The starting design was a 69-residue minibinder of two helices, set against a SAM-dependent methyltransferase from Pseudomonadota. Every structure and binding effect described here is a computed prediction, not a measurement.

Target: MKPGFSYSCLNTHAVAYGRFTQPFINELATFLSGKRVLEICAGNGYFAALLSEQGVSITPTSLFSGHDGHGERMYCPVEELDAEMAVDLHGDAHDVLLCSWPTTNNAMVRAATKWGADRDIVFIGEFTDYTKGHLGGCATDDFFANIDVISDFSSYEARLIERAIVVRWRDAAHTN

Starting design: MKKLGREEKKQVIRAMRPPLLIAYDNVTIAIMLVDHAPDSVLTEKQREEKRSQLLALRSQISEIGVGLN

Co-folded model of the target and the binder:
């Protein structure tokens, strides 16, 4: 017998990108507490709205070029900037760079290069790892080749080869 | 049948992901339904069997995604 079960939890929105359950949002908001977050590739601002409701200081940015326009709802104000420009204009005022499901172009590499090696990047998406035979639909091979994985968010319900992780960019000046 | 470079494979992989992720998430919903079905609908043995079948199905969806390399 399952008393207390609500049929409203069956009303799920089938989201093709990041799965943002309340446990994951809670864990991520705790990690981000007291930090200024710059989000790139924020899309319609849904992720930013969820984090902002938890008290996270977040500046969401996205490039809408190529957007199909089929009634997409904006969940909060999102500044229209490509990822590299967002870091150029806003990076110094922020502590964490956040990206969920970046496209397969070089936007992450360009943004991470300007972000630098001394601040955290939070990545949610498909992680390419050829040692495991994994080829993901996010970012580029040189992004994954140039990061150090610091930790995973254990509450993220990973699908396929998704990861939700804290990473650091490697600066060329920090060679072995 | 042409060989694809890594960049072209990533683009194909990304284009194929929405249906696989939707399928994955719908199986997760079915697991929740089985877990919360009243005992008058599913016995404990039936619940365990159906849950196991759905977990295996979800794993197969993951295997499809991994095998696109």
């Amino acid at each position: 017998m399952k008393p207390g079960f609500s049929y409203s939890c069956l009303n799920t929105h089938a989201v093709a990108y990041g799965r943002f359950t309340q446990p994951f949002i809670n864990e991520l908001a705790t990690f981000l507490s007291g930090k200024r977050v710059l989000e790139i590739c924020a899309g319609n601002g849904y992720f930013a709205a969820l984090l902002s409701e938890q008290g996270v200081s977040i500046t969401p940015t996205s490039l809408f070029s190529g957007h199909d326009g089929h009634g997409e709802r904006m969940y909060c104000p999102v500044e229209e900037l490509d990822a590299e420009m967002a870091v150029d204009l806003h990076g110094d005022a922020h502590d964490v760079l956040l990206c969920s499901w970046p496209t397969t172009n070089n936007a992450m590499v360009r943004a991470a290069t300007k972000w630098g090696a001394d601040r955290d990047i939070v990545f949610i998406g498909e992680f390419t790892d050829y040692t495991k035979g994994h080829l993901g639909g996010c970012a580029t091979d040189d992004f994954f080749a140039n990061i150090d994985v610091i930790s995973d968010f254990s509450s993220y319900e990973a699908r396929l080869i998704e990861r939700a992780i804290v990473v650091r960019w490697r600066d060329a000046a920090h060679t072995n | 049948m042409k060989k694809l470079g890594r960049e072209e494979k990533k683009q194909v992989i990304r284009a194929m992901r929405p249906p696989l992720l939707i399928a994955y998430d719908n199986v997760t919903i079915a697991i929740m339904l089985v877990d919360h079905a009243p005992d008058s609908v599913l016995t404990e043995k039936q619940r365990e069997e159906k849950r196991s079948q759905l977990l295996a199905l979800r794993s197969q969806i993951s295997e499809i995604g991994v095998g696109l390399n």

The binder's first helix lay across a surface made mostly of target loops. Near its beginning, Arg6 and Lys10 formed salt bridges with the target's Asp141, while Lys9 and Ile13 rested on the target's Leu135. Arg14 hydrogen-bonded to target backbone, Arg17 paired with the target's Glu126, and Asp25 with its Arg159. At the far end, the binder's Leu33 and His36 met the target's N-terminal region. Each mutant was made from, and compared with, the best design so far, called the incumbent.

## Mutant 1: N26D and S62R

With N26D and S62R, the design was expected to be a weaker binder. The binder's Asn26, in the first helix, had made no lasting contact, and Ser62, in the second, had only grazed the target's Leu160. The mutant could not be placed reliably, and those sparse contacts did not explain why.

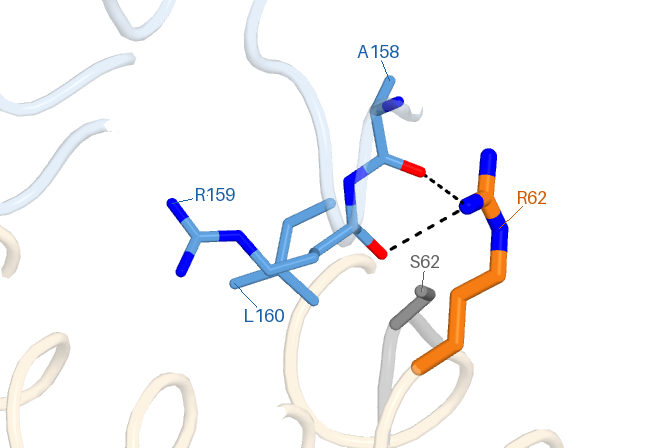
S62R near the target's Ala158, Arg159 and Leu160, with the old side chain gray, the new one orange and target residues blue. Dashes in these pictures mark polar contacts in a single prediction; some don't hold up in repeat predictions, and the text doesn't count them.

## Mutant 2: L20D and L33F

L20D with L33F also gave a weaker predicted binder, whose position on the target was uncertain. In the first helix, Leu20 had brushed the target's Leu160 and Leu33 had rested against its Leu10. Either a charge beside the former or a bulky ring against the latter could have been unfavorable.

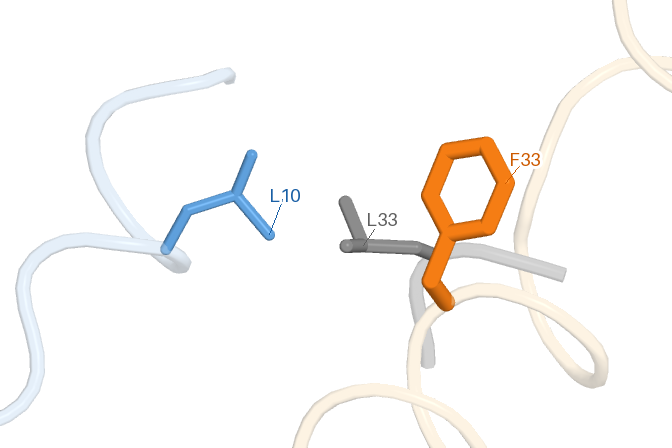
L33F, overlaid on the earlier pose, beside the target's Leu10.

## Mutant 3: P18R and S62R

The mutant carrying P18R and S62R was expected to be a much stronger binder and became the incumbent. Pro18 had scarcely reached the target's Ala16, whereas Arg18 lay against its Tyr17, and Arg62 now packed against its Leu160. The binder's Glu7 also reached the target's Thr104 and Asn105, although a few other contacts were lost.

Arginine's long side chain can cover both aromatic and aliphatic surfaces, and removing a mid-helix proline may have steadied the first helix. S62R had also appeared in the weaker first mutant, but neither substitution was tested alone.

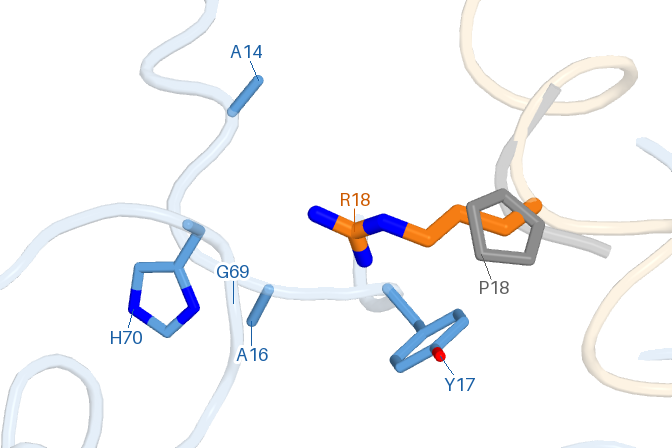
P18R with the target's Ala14, Ala16 and Tyr17.

## Mutant 4: N26D and I29M

N26D and I29M together were expected to make a much weaker binder, and no dependable pose emerged. The binder's Ile29 had packed against the target's Leu10, a fit that flexible methionine may have reproduced poorly. Both mutants containing N26D had now fared badly, casting suspicion on that substitution, though Asn26 had no stable contact to lose.

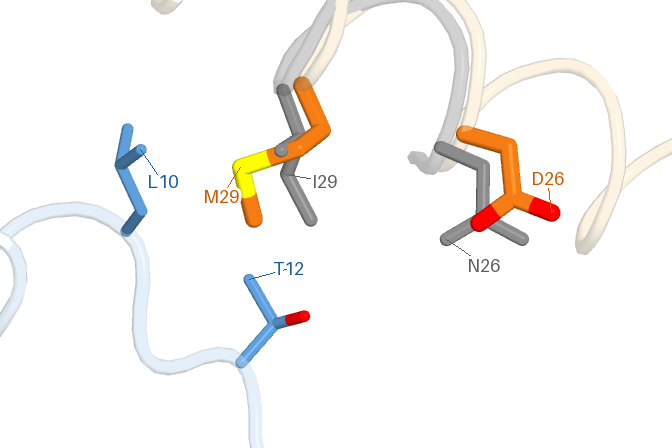
I29M and N26D, overlaid on the earlier pose, near the target's Leu10 and Thr12.

## Mutant 5: R17E and D25P

A much weaker binder was expected from R17E and D25P. The binder's Arg17 had formed a salt bridge with the target's Glu126, hydrogen-bonded to its Leu135 backbone and lain against its Leu160 and Ile161. Glutamate would put like charges together there, while proline would remove the bridge to the target's Arg159 and could kink the helix. Either might explain why the binding mode became uncertain.

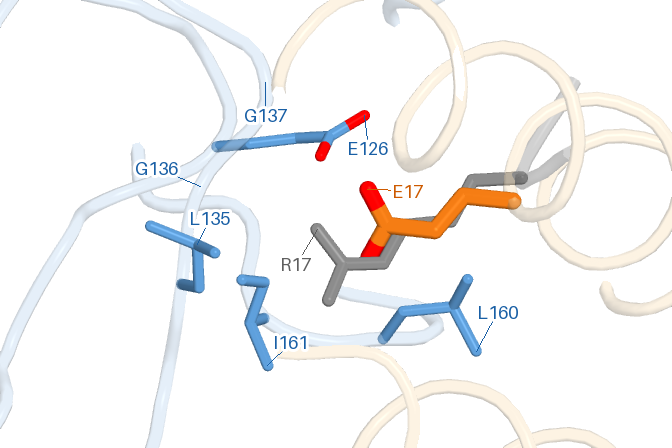
R17E, overlaid on the earlier pose, among the target's Glu126, Leu135, Leu160 and Ile161.

## Mutant 6: D25N and H36N

The combination of D25N and H36N was expected to be a far weaker binder and had no trustworthy pose. Asparagine keeps aspartate's shape but lacks the charge that had paired with the target's Arg159. The binder's His36 had bonded backbone to backbone with the target's Lys2 and leaned on its Phe5, so a ring contact was also at stake.

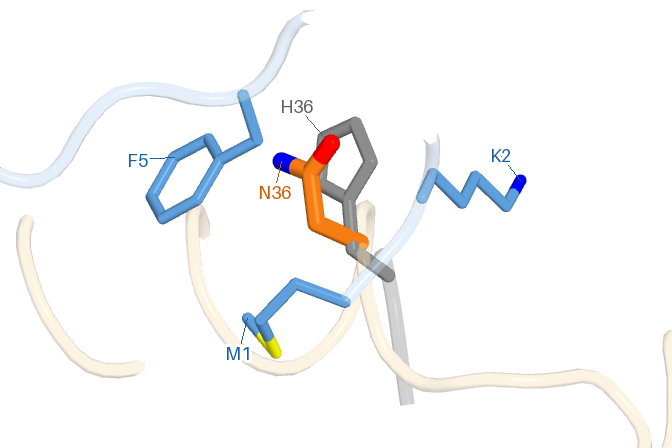
H36N beside the target's Met1, Lys2 and Phe5.

## Mutant 7: R6S and L33I

R6S and L33I yielded a much weaker predicted binder. Short, neutral Ser6 lost the salt bridge that Arg6 had made with the target's Asp141. Leu33 had touched the target's Met1, Phe5 and Leu10, whereas the differently branched Ile33 met its Tyr7. The whole binder shifted, perhaps because both ends of the first helix had been disturbed.

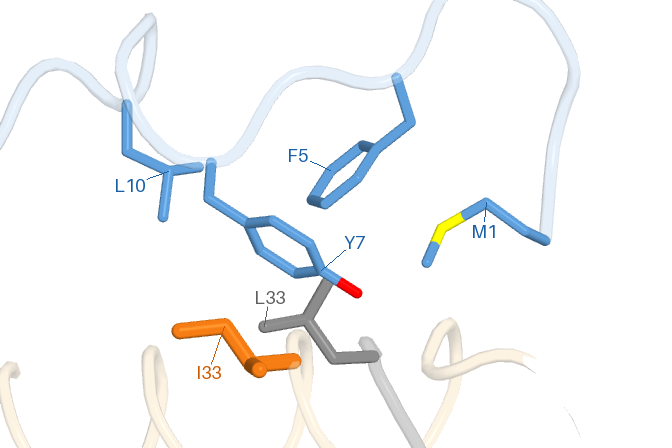
L33I among the target's Met1, Phe5, Tyr7 and Leu10.

## Mutant 8: R17A and R47W

After R17A and R47W, the expectation was again a much weaker binder, without a reliable placement. Tryptophan removed a possible repulsion between Arg47, in the second helix, and the target's Lys2. Alanine, however, could neither reach nor pair with the target's Glu126, and this seemed the likelier cause.

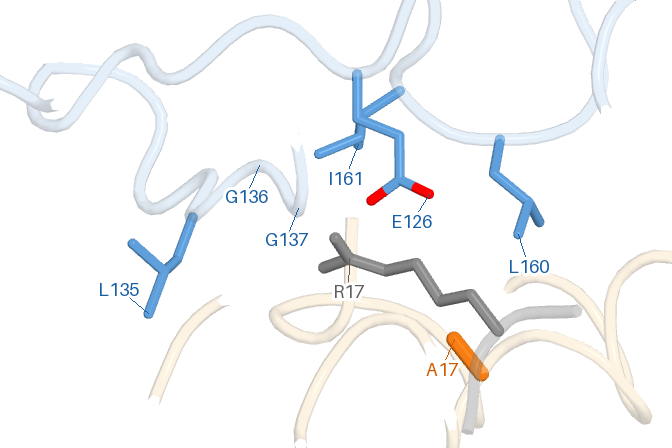
R17A, overlaid on the earlier pose, near the target's Glu126, Leu135, Leu160 and Ile161.

## Mutant 9: K10W and V66Y

The K10W and V66Y mutant was expected to be a far weaker binder. The binder's Lys10 had reached past the target's Thr104, Leu135 and Thr140 to bond with its Thr128, Gly136 backbone and Asp141. Val66, in the second helix, had nestled against the target's His134, Leu160 and Ile161. Large rings may have crowded either site, though the pose was too uncertain to tell.

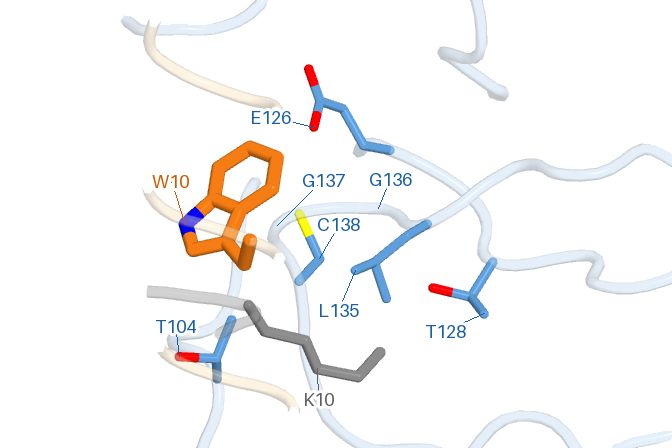
K10W among the target's Thr104, Thr128, Leu135 and Gly136.

## Mutant 10: R18N and R47G

R18N with R47G was expected to be a weaker binder. Asn18 still touched the target's Tyr17, and Gly47 removed the like charge near its Lys2. Yet the binder's Leu33 lost the target's Met1 and Leu10, and His36 lost its backbone bond to the target's Lys2. Glycine, a poor helix former, may have loosened this end of the binder.

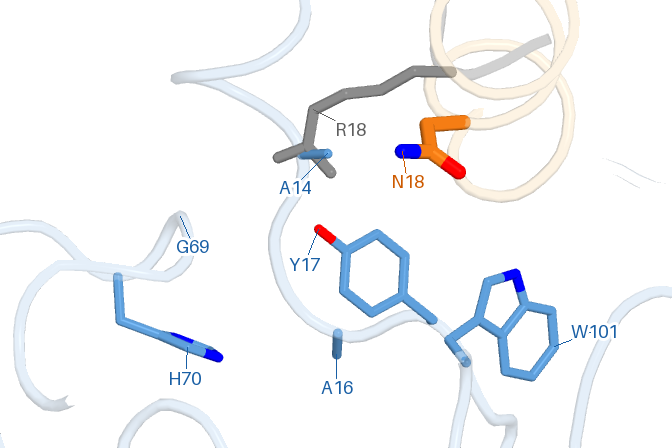
R18N near the target's Ala16, Tyr17 and Trp101.

## Mutant 11: E7V and A37L

E7V and A37L produced a weaker predicted binder. Val7 kept contact with the target's Thr104 but not its Asn105, a polar neighbor probably better suited to glutamate. In the binder's connecting loop, Leu37 packed against the target's Met1, which Ala37 had only skimmed. The binder's Leu33 lost that same partner, so the extra bulk may merely have traded one contact for another.

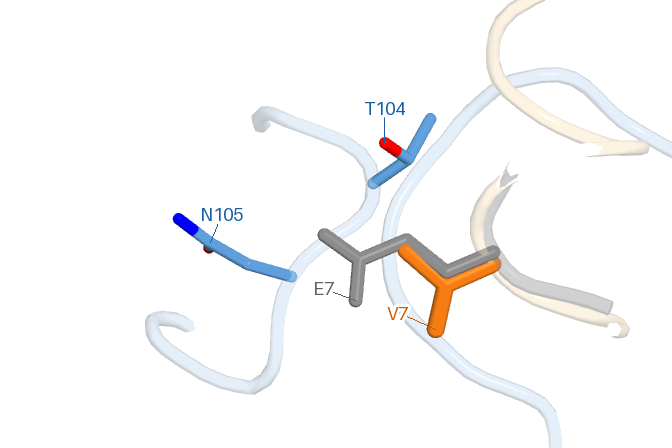
E7V beside the target's Thr104 and Asn105.

## Mutant 12: I13W and H36Y

A far weaker binder was expected with I13W and H36Y. Trp13 still lay on the target's Leu135, but the binder's Lys9 lost that residue and Lys10 lost its bond to the target's Gly136 backbone, suggesting crowding. Tyr36 only skimmed the target's Lys2 and Leu10, giving up histidine's backbone bond and its contact with the target's Phe5.

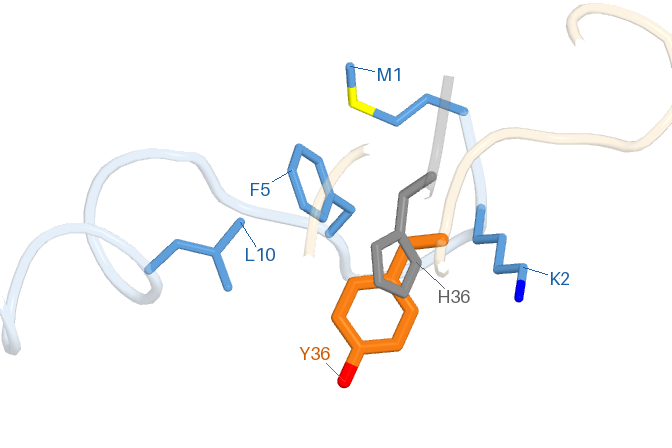
H36Y near the target's Met1, Lys2, Phe5 and Leu10.

## Mutant 13: R14Q and R62N

R14Q and R62N were expected to leave a much weaker binder, and its pose was unresolved. The binder's Arg14 had hydrogen-bonded to the backbone of the target's Trp101, Pro102 and Gly137. Arginine can donate to several carbonyls at once, which shorter, neutral glutamine probably could not match. Asparagine likewise offered less reach toward the target's Leu160.

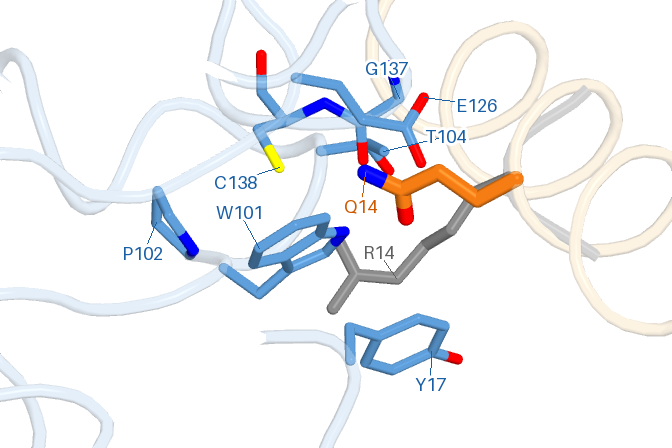
R14Q, overlaid on the earlier pose, near the target's Trp101, Pro102 and Gly137.

## Mutant 14: R17L and R18W

The pair R17L and R18W gave a much weaker predicted binder with no credible pose. Tryptophan might in principle have stacked on the target's Tyr17, but leucine could not replace the binder's polar bonds to the target's Glu126 and Leu135 backbone. Every replacement of the binder's Arg17 had accompanied a large decline, although always alongside another substitution.

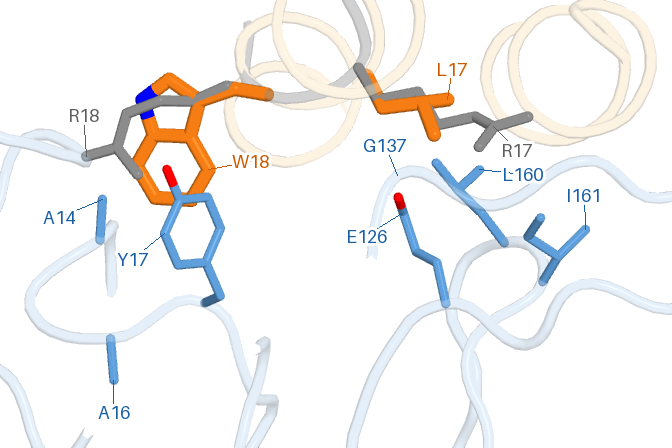
R17L and R18W near the target's Tyr17, Glu126, Leu160 and Ile161.

## Mutant 15: K9I and R18V

With K9I and R18V, a weaker binder was expected. Val18 preserved contact with the target's Tyr17, but Ile9 hardly reached its Leu135, and the binder's Ile13 lost that residue too. New contacts, including the binder's Leu21 against the target's Trp101, did not compensate. Lysine's long chain may have covered the target's Leu135 better than a shorter, branched one.

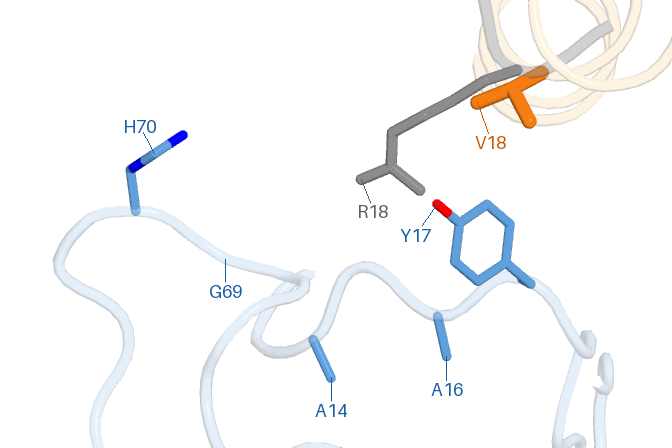
R18V beside the target's Ala14, Ala16 and Tyr17.

## Mutant 16: K10H and H36N

K10H and H36N were expected to make a weaker binder. His10 kept the bond to the target's Gly136 backbone but lost the one to its Thr128, and met its Asp141 through a hydrogen bond instead of a salt bridge. Asn36 retained histidine's contacts with the target's Lys2 and Phe5. This pointed to the lost charge at position 10, and indirectly to D25N as the larger problem in mutant 6.

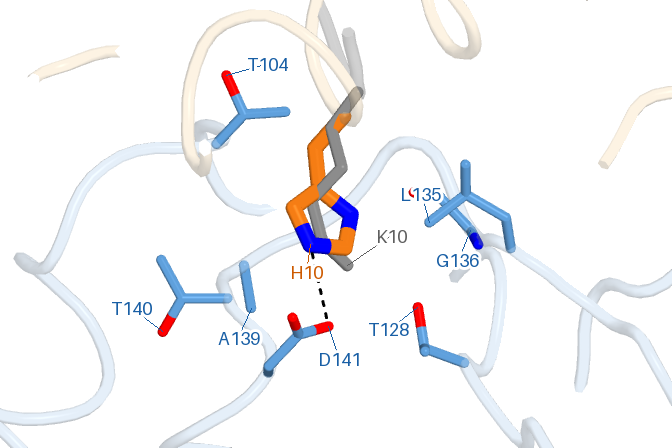
K10H among the target's Thr128, Leu135, Gly136 and Asp141.

## Mutant 17: I13D and R18L

The I13D and R18L mutant was expected to be a much weaker binder and could not be positioned with confidence. Aspartate put a charge where Ile13 had covered the target's hydrophobic Leu135. Since both asparagine and valine at binder position 18 had kept contact with the target's Tyr17, I13D seemed the likelier cause.

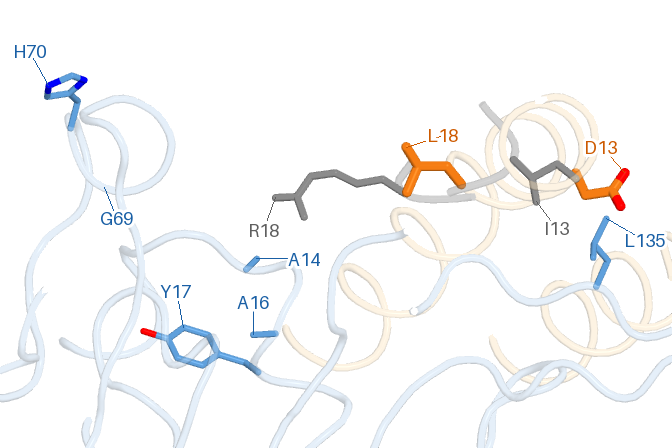
R18L and I13D near the target's Tyr17 and Leu135.

## Mutant 18: M16Q and T28D

M16Q with T28D was expected to be a stronger binder and became the incumbent. Neither Met16 nor Thr28, both in the first helix, had held a lasting contact, and Gln16 made none either. Asp28, however, formed a salt bridge with the target's Arg19. That charge pair plausibly explained the gain, although the substitutions were not separated. Elsewhere, the binder's Leu21 gained the target's Trp101, while Leu33 lost its Leu10.

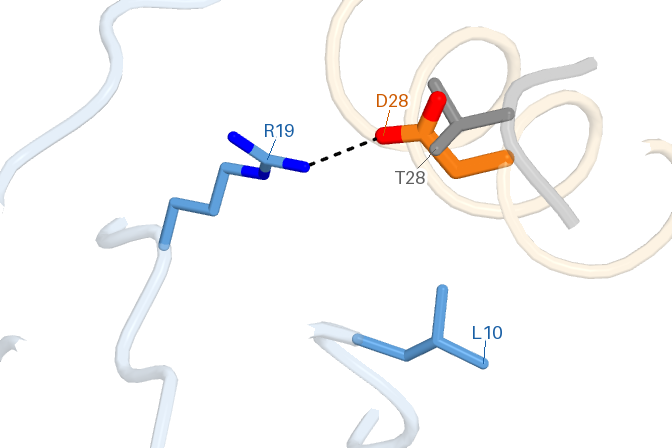
T28D near the target's Leu10 and Arg19.

## What the predictions favor

Mutant 18 was the best design overall. It carried M16Q, P18R, T28D and S62R, had a confidently modelled interface, and was expected to be a much stronger binder than the starting design.

Final design: MKKLGREEKKQVIRAQRRPLLIAYDNVDIAIMLVDHAPDSVLTEKQREEKRSQLLALRSQIREIGVGLN

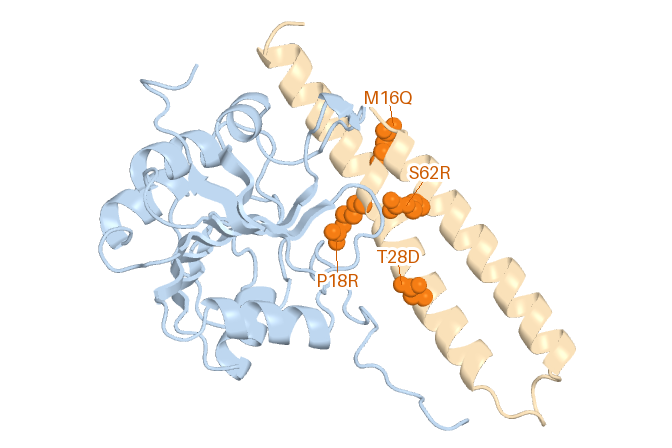
The final complex, with the target pale blue, the binder pale orange and the side chains that differ from the start as orange spheres.

Because substitutions came in pairs, preferences at single positions remained inferences. The predictions favored a first helix whose charges complemented the target's. Arg6 and Lys10 faced the target's Asp141, Arg17 its Glu126, and Arg14 the backbone around its Trp101 and Gly137, all sites suited to long, positive side chains. Farther along, the need reversed, with the binder's Asp25 and Asp28 meeting the target's Arg159 and Arg19.

Packing completed the interface. The predictions favored the binder's Lys9 and Ile13 over the target's Leu135, Arg18 against its Tyr17, Leu33 and His36 at its N-terminal region, and Arg62 and Val66 beside its Leu160. They argued against neutralizing or reversing the paired charges, against aspartate at binder positions 13, 20 and 26, against large aromatic replacements at 10, 13, 36 and 66, and against introducing proline or glycine within the helices.